Designing a nanobody against a bacterial SiaC family protein

The starting design was a 126-residue nanobody that lay across a helix and a neighbouring strand of its target, a bacterial SiaC family regulatory phosphoprotein domain-containing protein. All structures and outcomes described here were predicted by computation, and none was measured.

Target sequence: MKKLHIEPYLQTPEVNFDAETGQLLISGKVYPADAIEFFSPLIEWSKEYITNPADKTELICEIEYLNSASQKQLVELLLVFKSLYDEKKSFVVRWKYEEGDDDILSVGELVEHELEIPFEYEEVTF

Starting nanobody: EVQLVESGGGLVQAGGSLRLFCAASGFTSSGGPPAWLRQAPGKRREWVADILLIGVAKYADSVKDRFTISRDNAKNTVSLQMNSLKPEDTAIYFCARKKIYKPGEVIPGGEGSWYWGQGTQVTVSS

Predicted complex (target, then binder):
């Protein structure tokens, strides 16, 4: 399965999804003009990935900013990975946010509650 | 160091009420959402309730509508009001809070990713 790579830009994050390692990265500012269009390839890639996943899957969300439209799409993406967790396969979300950014922390907590999948939280400096 | 101390446990008749308290100290940041878990004799520890920074609470189905989690930020305490108690609610009740990690820290996962109190016994007689 080919890696999915998207270069970061002013309003869109870096994306680096590697099926061989199970290391899936979304990093940066996440407010694309069309959130559905931006997330569509991530969701399609992920639907194929979960049919033959790596032994351990980590979705690393290093979030500087996330608007409401992108939050909705991130939930749709995470719903794809919830099937791995429900099938007892190794899956965790690593939610990385800037120290003191209670808004981004709260988004992670709300999504974790809604989906009932495991999150680990890490404070970082951007 | 973070310390969590539970209180308010005891013996109560079925149909009765108890209020548990968790006092937290040593926090240097907001930390993860406080939670209550319980462990009945011979059983695995189970999640009971948690409450997000923004005040949103979630409950296990077995205690929904009978238990209420709340937080008092001024006193740095979390409480669990338990009404309509049943013998099945007999357990050691633990206050817990998910750790928030710094870059380079090893994330153990599972119960190692939480701060735990020592627990308080709740016994519900028929």
């Amino acid at each position: 399965m080919k890696k999915l790579h998207i270069e970061p830009y002013l309003q869109t994050p870096e994306v680096n999804f590697d099926a061989e390692t199970g290391q899936l990265l979304i990093s940066g500012k996440v407010y694309p003009a069309d959130a559905i269009e931006f997330f569509s390839p991530l969701i399609e890639w992920s639907k194929e990935y979960i049919t033959n996943p790596a032994d351990k899957t980590e979705l690393i969300c290093e979030i500087e900013y996330l608007n409401s439209a992108s939050q909705k799409q991130l939930v749709e993406l995470l719903l794809v990975f919830k099937s791995l967790y429900d099938e007892k396969k190794s899956f965790v979300v690593r939610w990385k946010y800037e120290e003191g950014d209670d808004d981004i922390l709260s988004v992670g907590e709300l999504v974790e509650h809604e989906l009932e999948i495991p999150f680990e939280y890490e404070e970082v400096t951007f | 160091e973070v310390q969590l101390v539970e209180s308010g446990g005891g013996l109560v008749q079925a149909g009765g009420s108890l209020r548990l308290f968790c006092a937290a100290s040593g926090f240097t940041s907001s930390g993860g959402p406080p939670a209550w878990l319980r462990q009945a004799p011979g059983k695995r520890r189970e999640w009971v309730a948690d409450i997000l920074l923004i005040g949103v609470a979630k409950y296990a189905d077995s205690v929904k509508d009978r238990f209420t989690i709340s937080r008092d930020n001024a006193k740095n305490t979390v409480s669990l009001q338990m009404n309509s108690l049943k013998p099945e609610d007999t357990a050691i009740y633990f206050c817990a809070r998910k750790k928030i990690y710094k870059p380079g820290e090893v994330i153990p996962g599972g119960e190692g990713s939480w701060y735990w109190g020592q627990g308080t016994q709740v016994t519900v007689s028929s």

Residues are numbered sequentially along each chain, without an antibody numbering scheme. CDR1 and CDR2 covered the helix. The binder's Pro33 rested on target Glu109, and its Leu52 sat among target Glu109, Leu110 and His113. Binder Asp50 hydrogen-bonded to that histidine, while binder Lys58 leaned against it and formed a salt bridge with target Glu116.

CDR3 followed the strand, with binder Tyr101 making backbone hydrogen bonds to target Tyr121 and Glu123. The binder's Lys98 and Lys102 formed salt bridges with Glu112 and Glu123, respectively, on this acidic face of the target.

1. Leucine in place of Ile54 in CDR2, with tyrosine in place of Ile100 in CDR3, was predicted to impair binding. Ile54 had only grazed target Ser106, whereas Ile100 had lain against target Tyr121 and Glu123. The variant could not be placed reliably. A larger ring may have crowded the strand, but the two changes could not be judged separately.

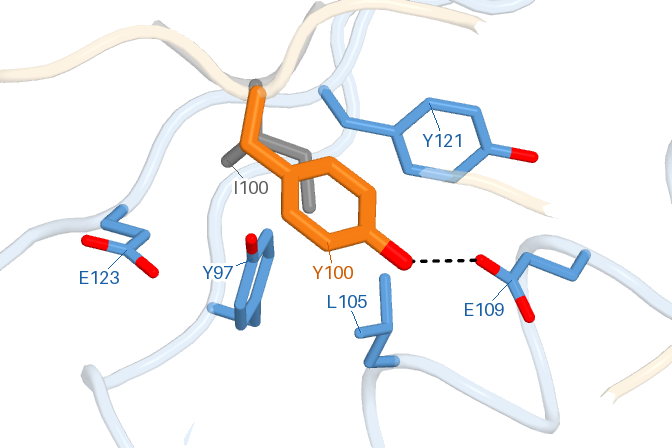
Tyrosine in place of Ile100, with the old side chain gray, the new one orange, and target Tyr97, Leu105, Glu109, Tyr121 and Glu123 blue. Throughout, dashed lines are the polar contacts of just the one model drawn; the text goes by what most predictions agree on, which may be fewer bonds.

2. With arginine in place of Leu53 in CDR2 and asparagine in place of Lys102 in CDR3, the nanobody was predicted to bind worse. Leu53 had contacted target Asp102 and hydrogen-bonded through its backbone to target Glu109. No dependable pose emerged. Neutral asparagine cannot keep the lysine's salt bridge to target Glu123, although either change could have been responsible.

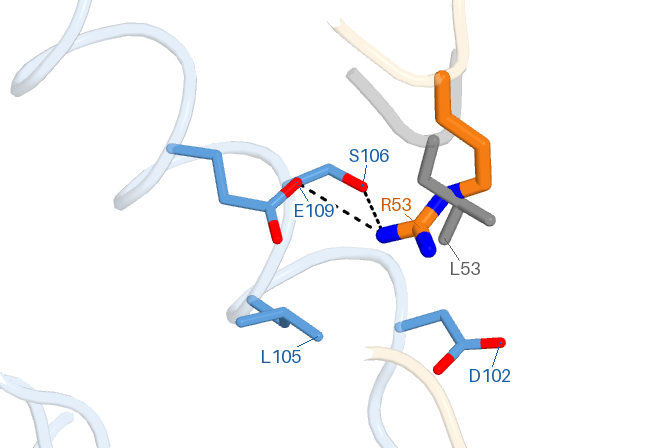
Arginine in place of Leu53, near target Asp102, Leu105, Ser106 and Glu109.

3. Glutamate in place of Pro108 and asparagine in place of Ser113, both in CDR3, were predicted to improve binding. The serine had scarcely reached target Glu120, and the longer asparagine hydrogen-bonded to it. Position 108 had no steady contact before or after. Binder Asp50 and Ile107 also settled against target His113 and Glu122, respectively. The hydrogen bond may have helped, as may freeing the loop of a proline. Both changes entered the working design.

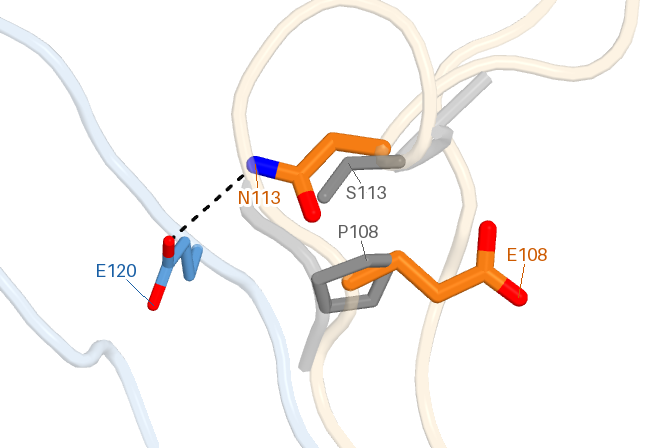
Asparagine in place of Ser113 and glutamate in place of Pro108, with target Glu120.

4. Arginine in place of Tyr101 in CDR3 was predicted to impair binding severely. Besides pairing with the strand's backbone, the tyrosine had rested on target Glu122, and without it the complex had no reliable pose. Arginine might seem suited to an acidic neighbour, but the ring probably supported the strand pairing in a way that a flexible, charged chain could not.

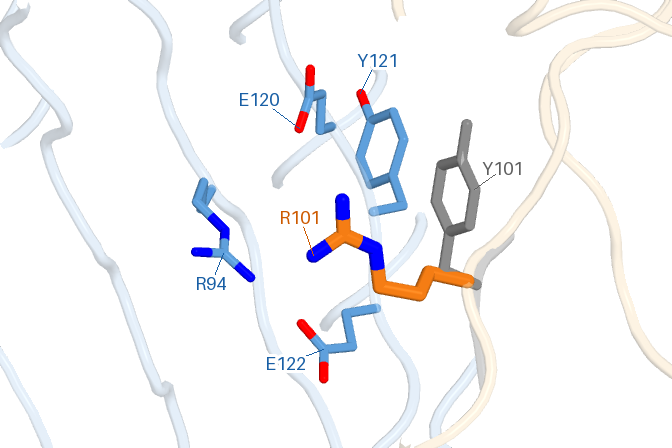
Arginine in place of Tyr101, beside target Arg94, Glu120, Tyr121 and Glu122.

5. With isoleucine in place of Lys99 in CDR3, the modelled interface deteriorated. Both residues only brushed target Tyr121, so direct contacts explained little. Binder Asp50 lost its packing against target His113, as did binder Ile107 against target Glu122, suggesting a small shift in how the nanobody sat.

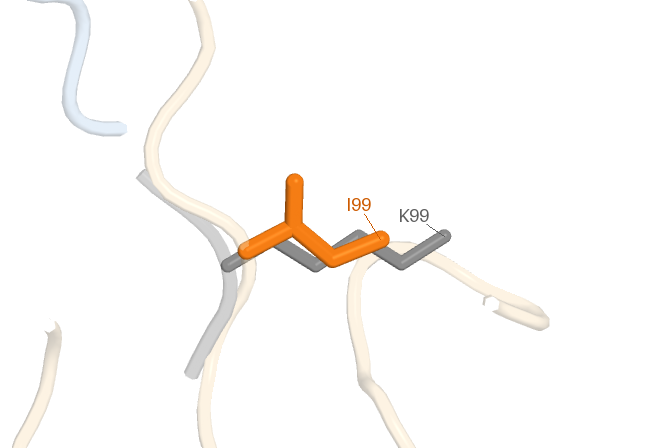
Isoleucine in place of Lys99, with no target residue near enough to draw.

6. The variant with glutamate in place of Lys58 in CDR2 was predicted to bind far worse. The lysine had lain against target His113 in the working design, and had also paired with target Glu116 at the start. The variant's placement was uncertain, but repulsion from this acidic surface was a likely cause.

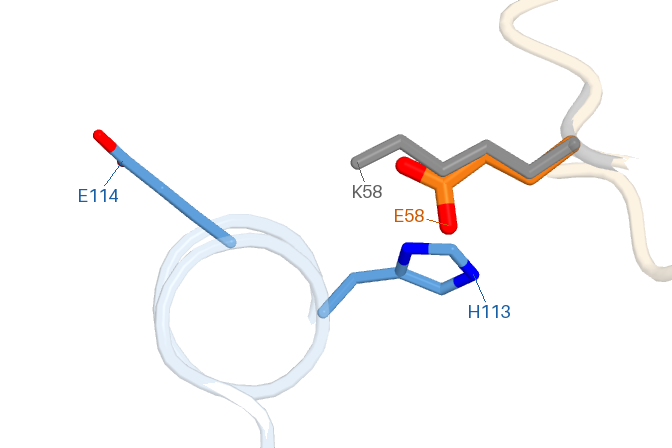
Glutamate in place of Lys58, overlaid on the earlier design's pose, with target His113 and Glu114.

7. Isoleucine in place of Pro33 in CDR1 was predicted to improve binding, and the change was kept. Both residues rested on target Glu109, so the contacts did not explain the gain. The branched side chain may have fitted the glutamate's aliphatic stem more snugly, or favored a useful loop shape.

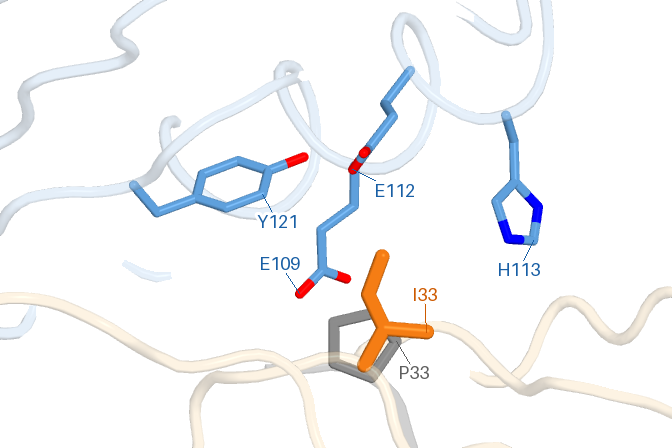
Isoleucine in place of Pro33, near target Glu109, Glu112, His113 and Tyr121.

8. With phenylalanine in place of Leu52 in CDR2, the modelled interface deteriorated sharply. The ring kept the contacts with target Glu109 and His113 but lost Leu110, and a new backbone hydrogen bond from binder Gly32 to target Glu109 did not compensate. Phenylalanine was probably too bulky to sit well on this part of the helix.

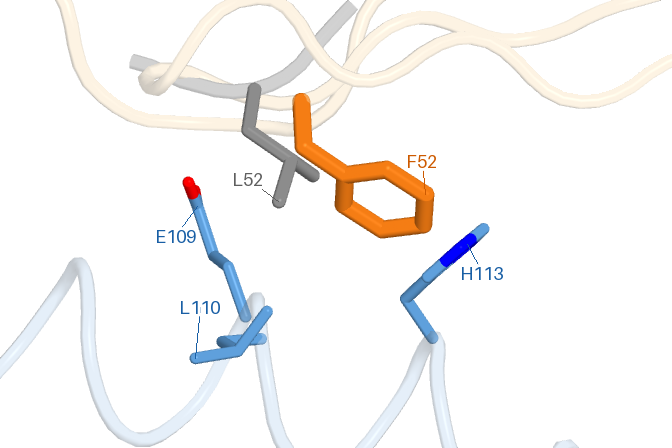
Phenylalanine in place of Leu52, with target Glu109, Leu110 and His113.

9. Aspartate in place of Ser30 in CDR1, together with arginine in place of Tyr101 in CDR3, gave a variant predicted to bind far worse. It had no trustworthy pose. Ser30 had just reached target Asp102, where another carboxylate could be unwelcome. However, the arginine had already been very damaging alone, so the aspartate's effect remained unknown.

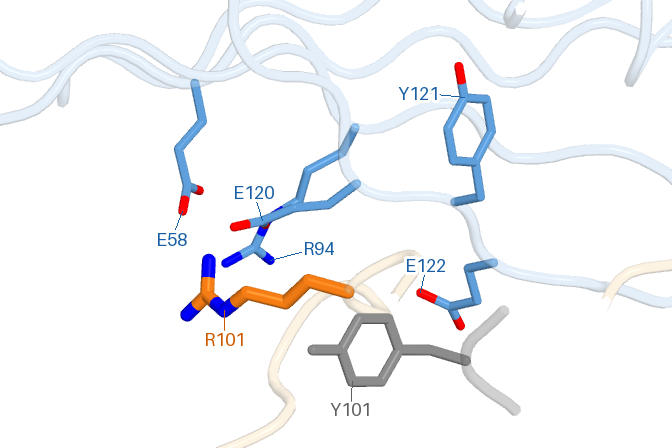
Arginine in place of Tyr101, overlaid on the earlier design's pose, with target Glu58, Arg94, Glu120, Tyr121 and Glu122.

10. With serine in place of Pro34 in CDR1, the modelled interface improved. Neither residue made a lasting target contact. Binder Gly32 gained a backbone hydrogen bond to target Glu109, while binder Ile100 lost its packing against target Tyr121. Removing the proline's constraint may have let CDR1 settle on the helix. The serine joined the working design.

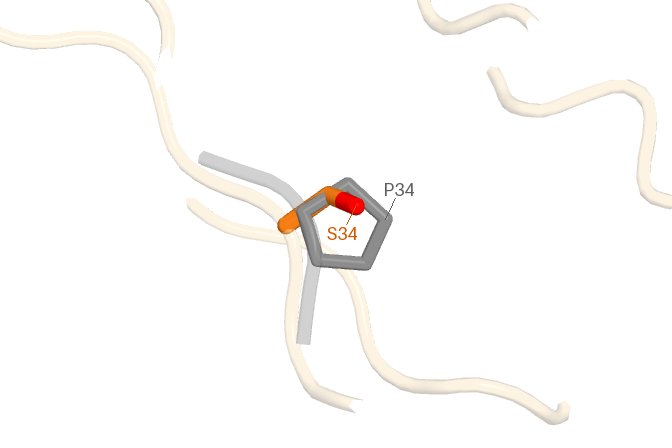
Serine in place of Pro34, with no target residue near enough to draw.

11. Serine in place of Leu52 in CDR2 was predicted to impair binding greatly. Of the leucine's target partners, serine kept Glu109 and lost Leu110 and His113. Binder Val56 came against Leu110 instead, but a small polar side chain presumably left too much of the patch uncovered.

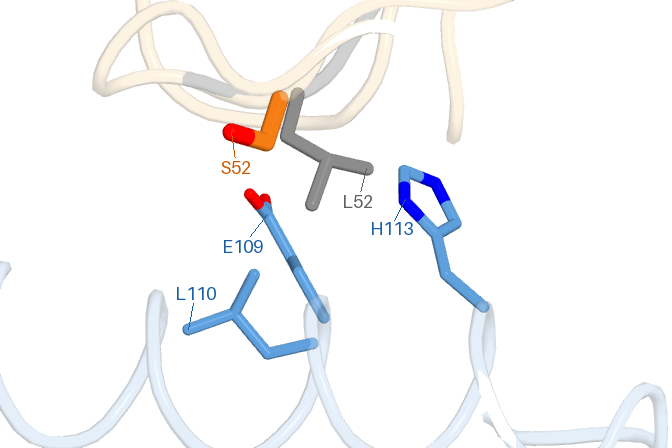
Serine in place of Leu52, with target Glu109, Leu110 and His113.

12. Leucine in place of Ile33 in CDR1 and serine in place of Pro103 in CDR3 were predicted to impair binding. Position 33 traded packing against target Glu109 for a backbone hydrogen bond. Ser103 paired with the backbone of target Glu123, which the proline had only skimmed. Binder Ile100 regained target Tyr121, but binder Ile107 lost target Glu122. The added bonds apparently did not repay the lost packing, though neither change was isolated.

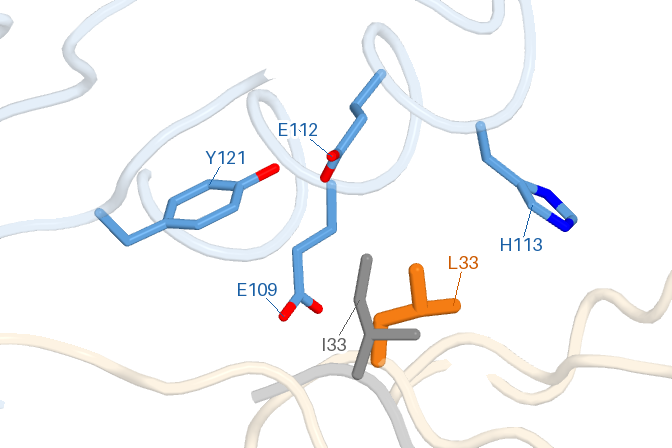
Leucine in place of Ile33, near target Glu109, Glu112, His113 and Tyr121.

13. Valine in place of Leu52 in CDR2 left predicted binding about the same. Valine held target Glu109 and His113, and binder Val56 took over the contact with target Leu110. Unlike serine, this compact hydrophobic residue still reached the histidine, which may explain why it was tolerated. The working design kept leucine.

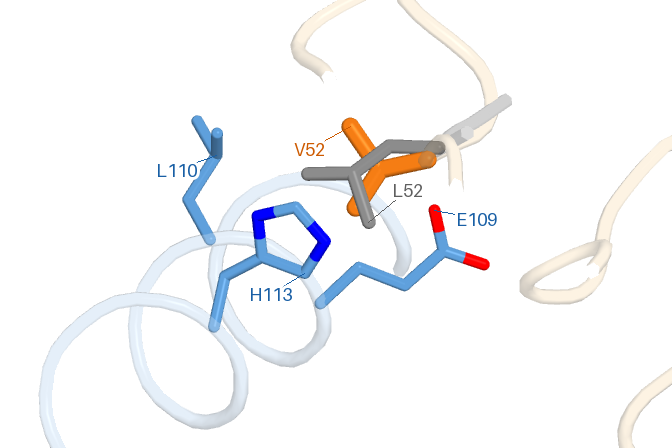
Valine in place of Leu52, with target Glu109, Leu110 and His113.

14. With leucine in place of Gly32 in CDR1 and alanine in place of Ile100 in CDR3, the nanobody was predicted to bind far worse. Leucine contacted target Leu105, Glu109 and Tyr121 but gave up the glycine's backbone hydrogen bond. Ile100 had nestled against target Tyr97, Leu105 and Glu123, whereas alanine made only glancing contacts. Binder Ile107 also lost target Glu122. Bulk added on one loop seemingly could not replace bulk removed from the other.

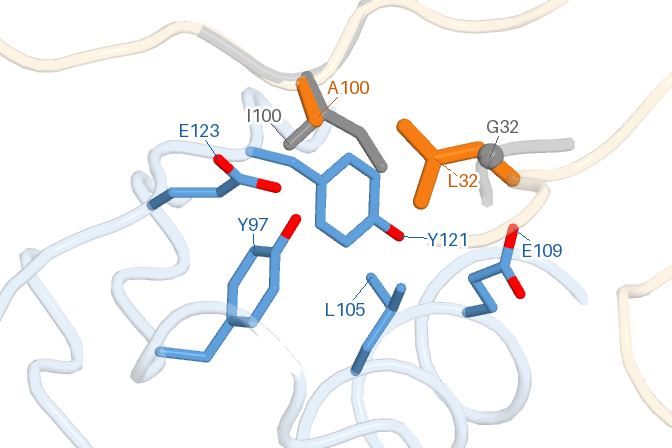
Alanine in place of Ile100 and leucine in place of Gly32, with target Tyr97, Leu105, Glu109, Tyr121 and Glu123.

15. Tyrosine in place of Ile33 in CDR1 was predicted to impair binding. The tyrosine reached target Glu112 and His113 and made a backbone hydrogen bond to Glu109. However, both the isoleucine's packing against that glutamate and binder Gly32's bond to it disappeared, suggesting that the ring displaced the loop.

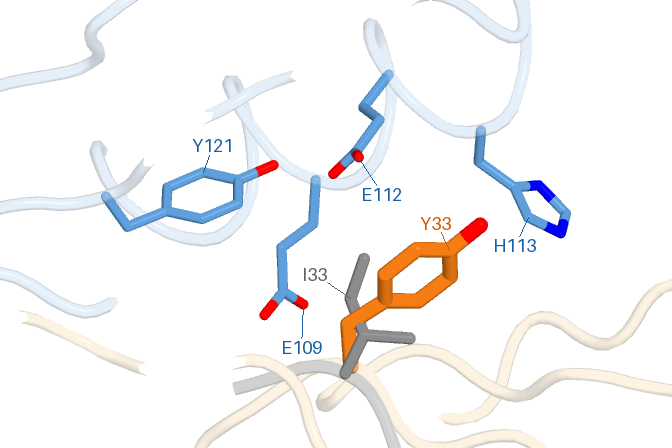
Tyrosine in place of Ile33, near target Glu109, Glu112, His113 and Tyr121.

16. A variant with tyrosine in place of Lys98 and arginine in place of Tyr101, both in CDR3, was predicted to bind far worse. Lys98 had linked helix and strand, forming a salt bridge with target Glu112, bonding to the backbone of target Phe119 and lying along target Tyr121. No convincing pose was found. Tyrosine cannot supply that charge, but the arginine alone could account for the outcome.

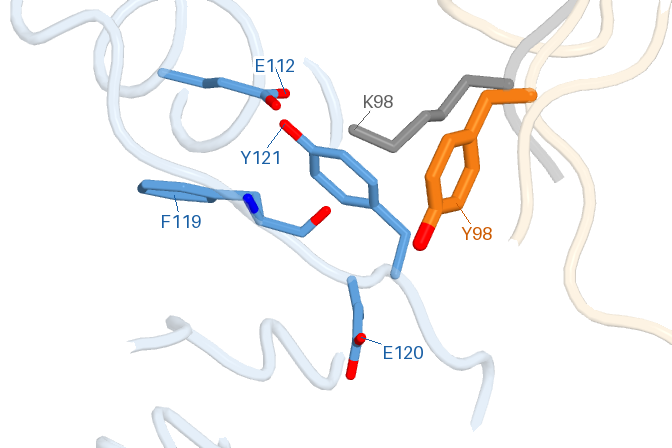
Tyrosine in place of Lys98, overlaid on the earlier design's pose, with target Glu112, Phe119, Glu120 and Tyr121.

17. With alanine in place of Ile100 in CDR3 as the only change, the modelled interface deteriorated. Alanine lost target Leu105 and hardly reached target Tyr97, Tyr121 and Glu123, probably leaving a hollow that isoleucine had filled. The loss was smaller than in variant 14, implying that leucine at binder position 32 had added harm there.

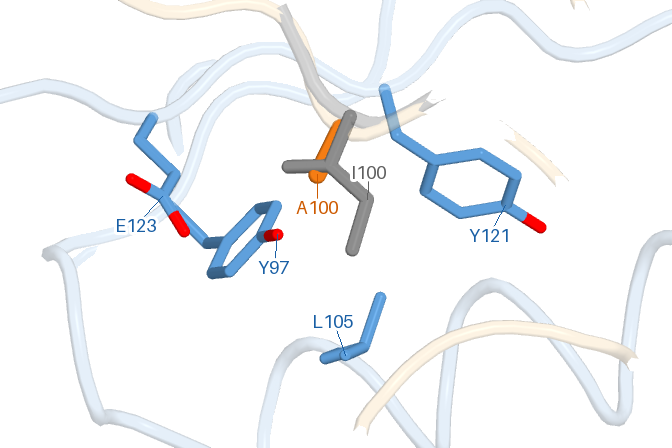
Alanine in place of Ile100, with target Tyr97, Leu105, Tyr121 and Glu123.

18. Asparagine in place of Leu52 in CDR2 was predicted to impair binding severely. It retained only target Glu109, and binder Ile54 also lost its contact with target Leu110. Asparagine is close to leucine in shape, so its polarity was the likely problem.

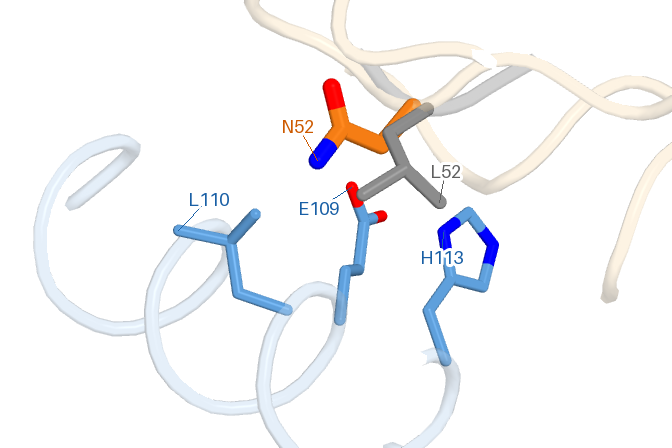
Asparagine in place of Leu52, with target Glu109, Leu110 and His113.

The best design was variant 10, which was predicted to bind far better than the starting nanobody and had a confidently modelled interface. It carried isoleucine in place of Pro33, serine in place of Pro34, glutamate in place of Pro108 and asparagine in place of Ser113.

Final nanobody: EVQLVESGGGLVQAGGSLRLFCAASGFTSSGGISAWLRQAPGKRREWVADILLIGVAKYADSVKDRFTISRDNAKNTVSLQMNSLKPEDTAIYFCARKKIYKPGEVIEGGEGNWYWGQGTQVTVSS

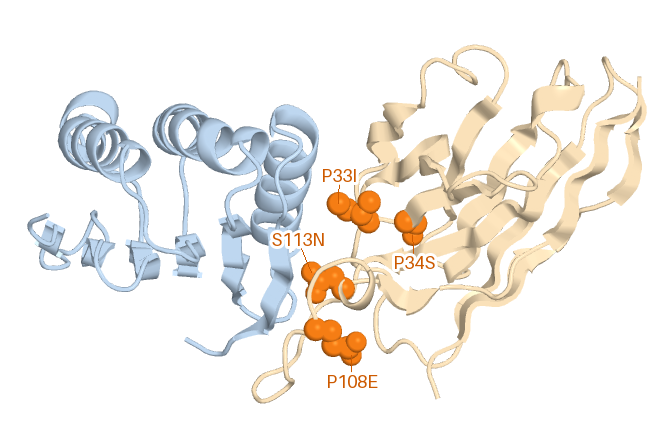
The whole final complex, with the target pale blue, the binder pale orange and the side chains that differ from the start as orange spheres.

The predictions favored a binder that held the helix and strand together. On the helix, they called for a modest aliphatic side chain at binder position 52, either leucine or valine, and lysine over glutamate at 58. In CDR1 they favored Gly32, Ile33 and Ser34, which gave target Glu109 both a backbone hydrogen bond and a nonpolar neighbour.

Along the strand, they favored the binder's Ile100 to fill the space by target Tyr97 and Leu105, and its Tyr101 where the backbones paired. Binder Lys98, Lys102 and Asn113 complemented the target's glutamates, although none was tested alone, and binder Lys99 was preferred to isoleucine despite little direct contact.

The changes to avoid, by these predictions, were a polar residue or phenylalanine at binder position 52, an acid at 58, extra bulk at 32 or 33, alanine at 100 and arginine at 101. Even on so acidic a target, adding positive charge did not in itself improve predicted binding.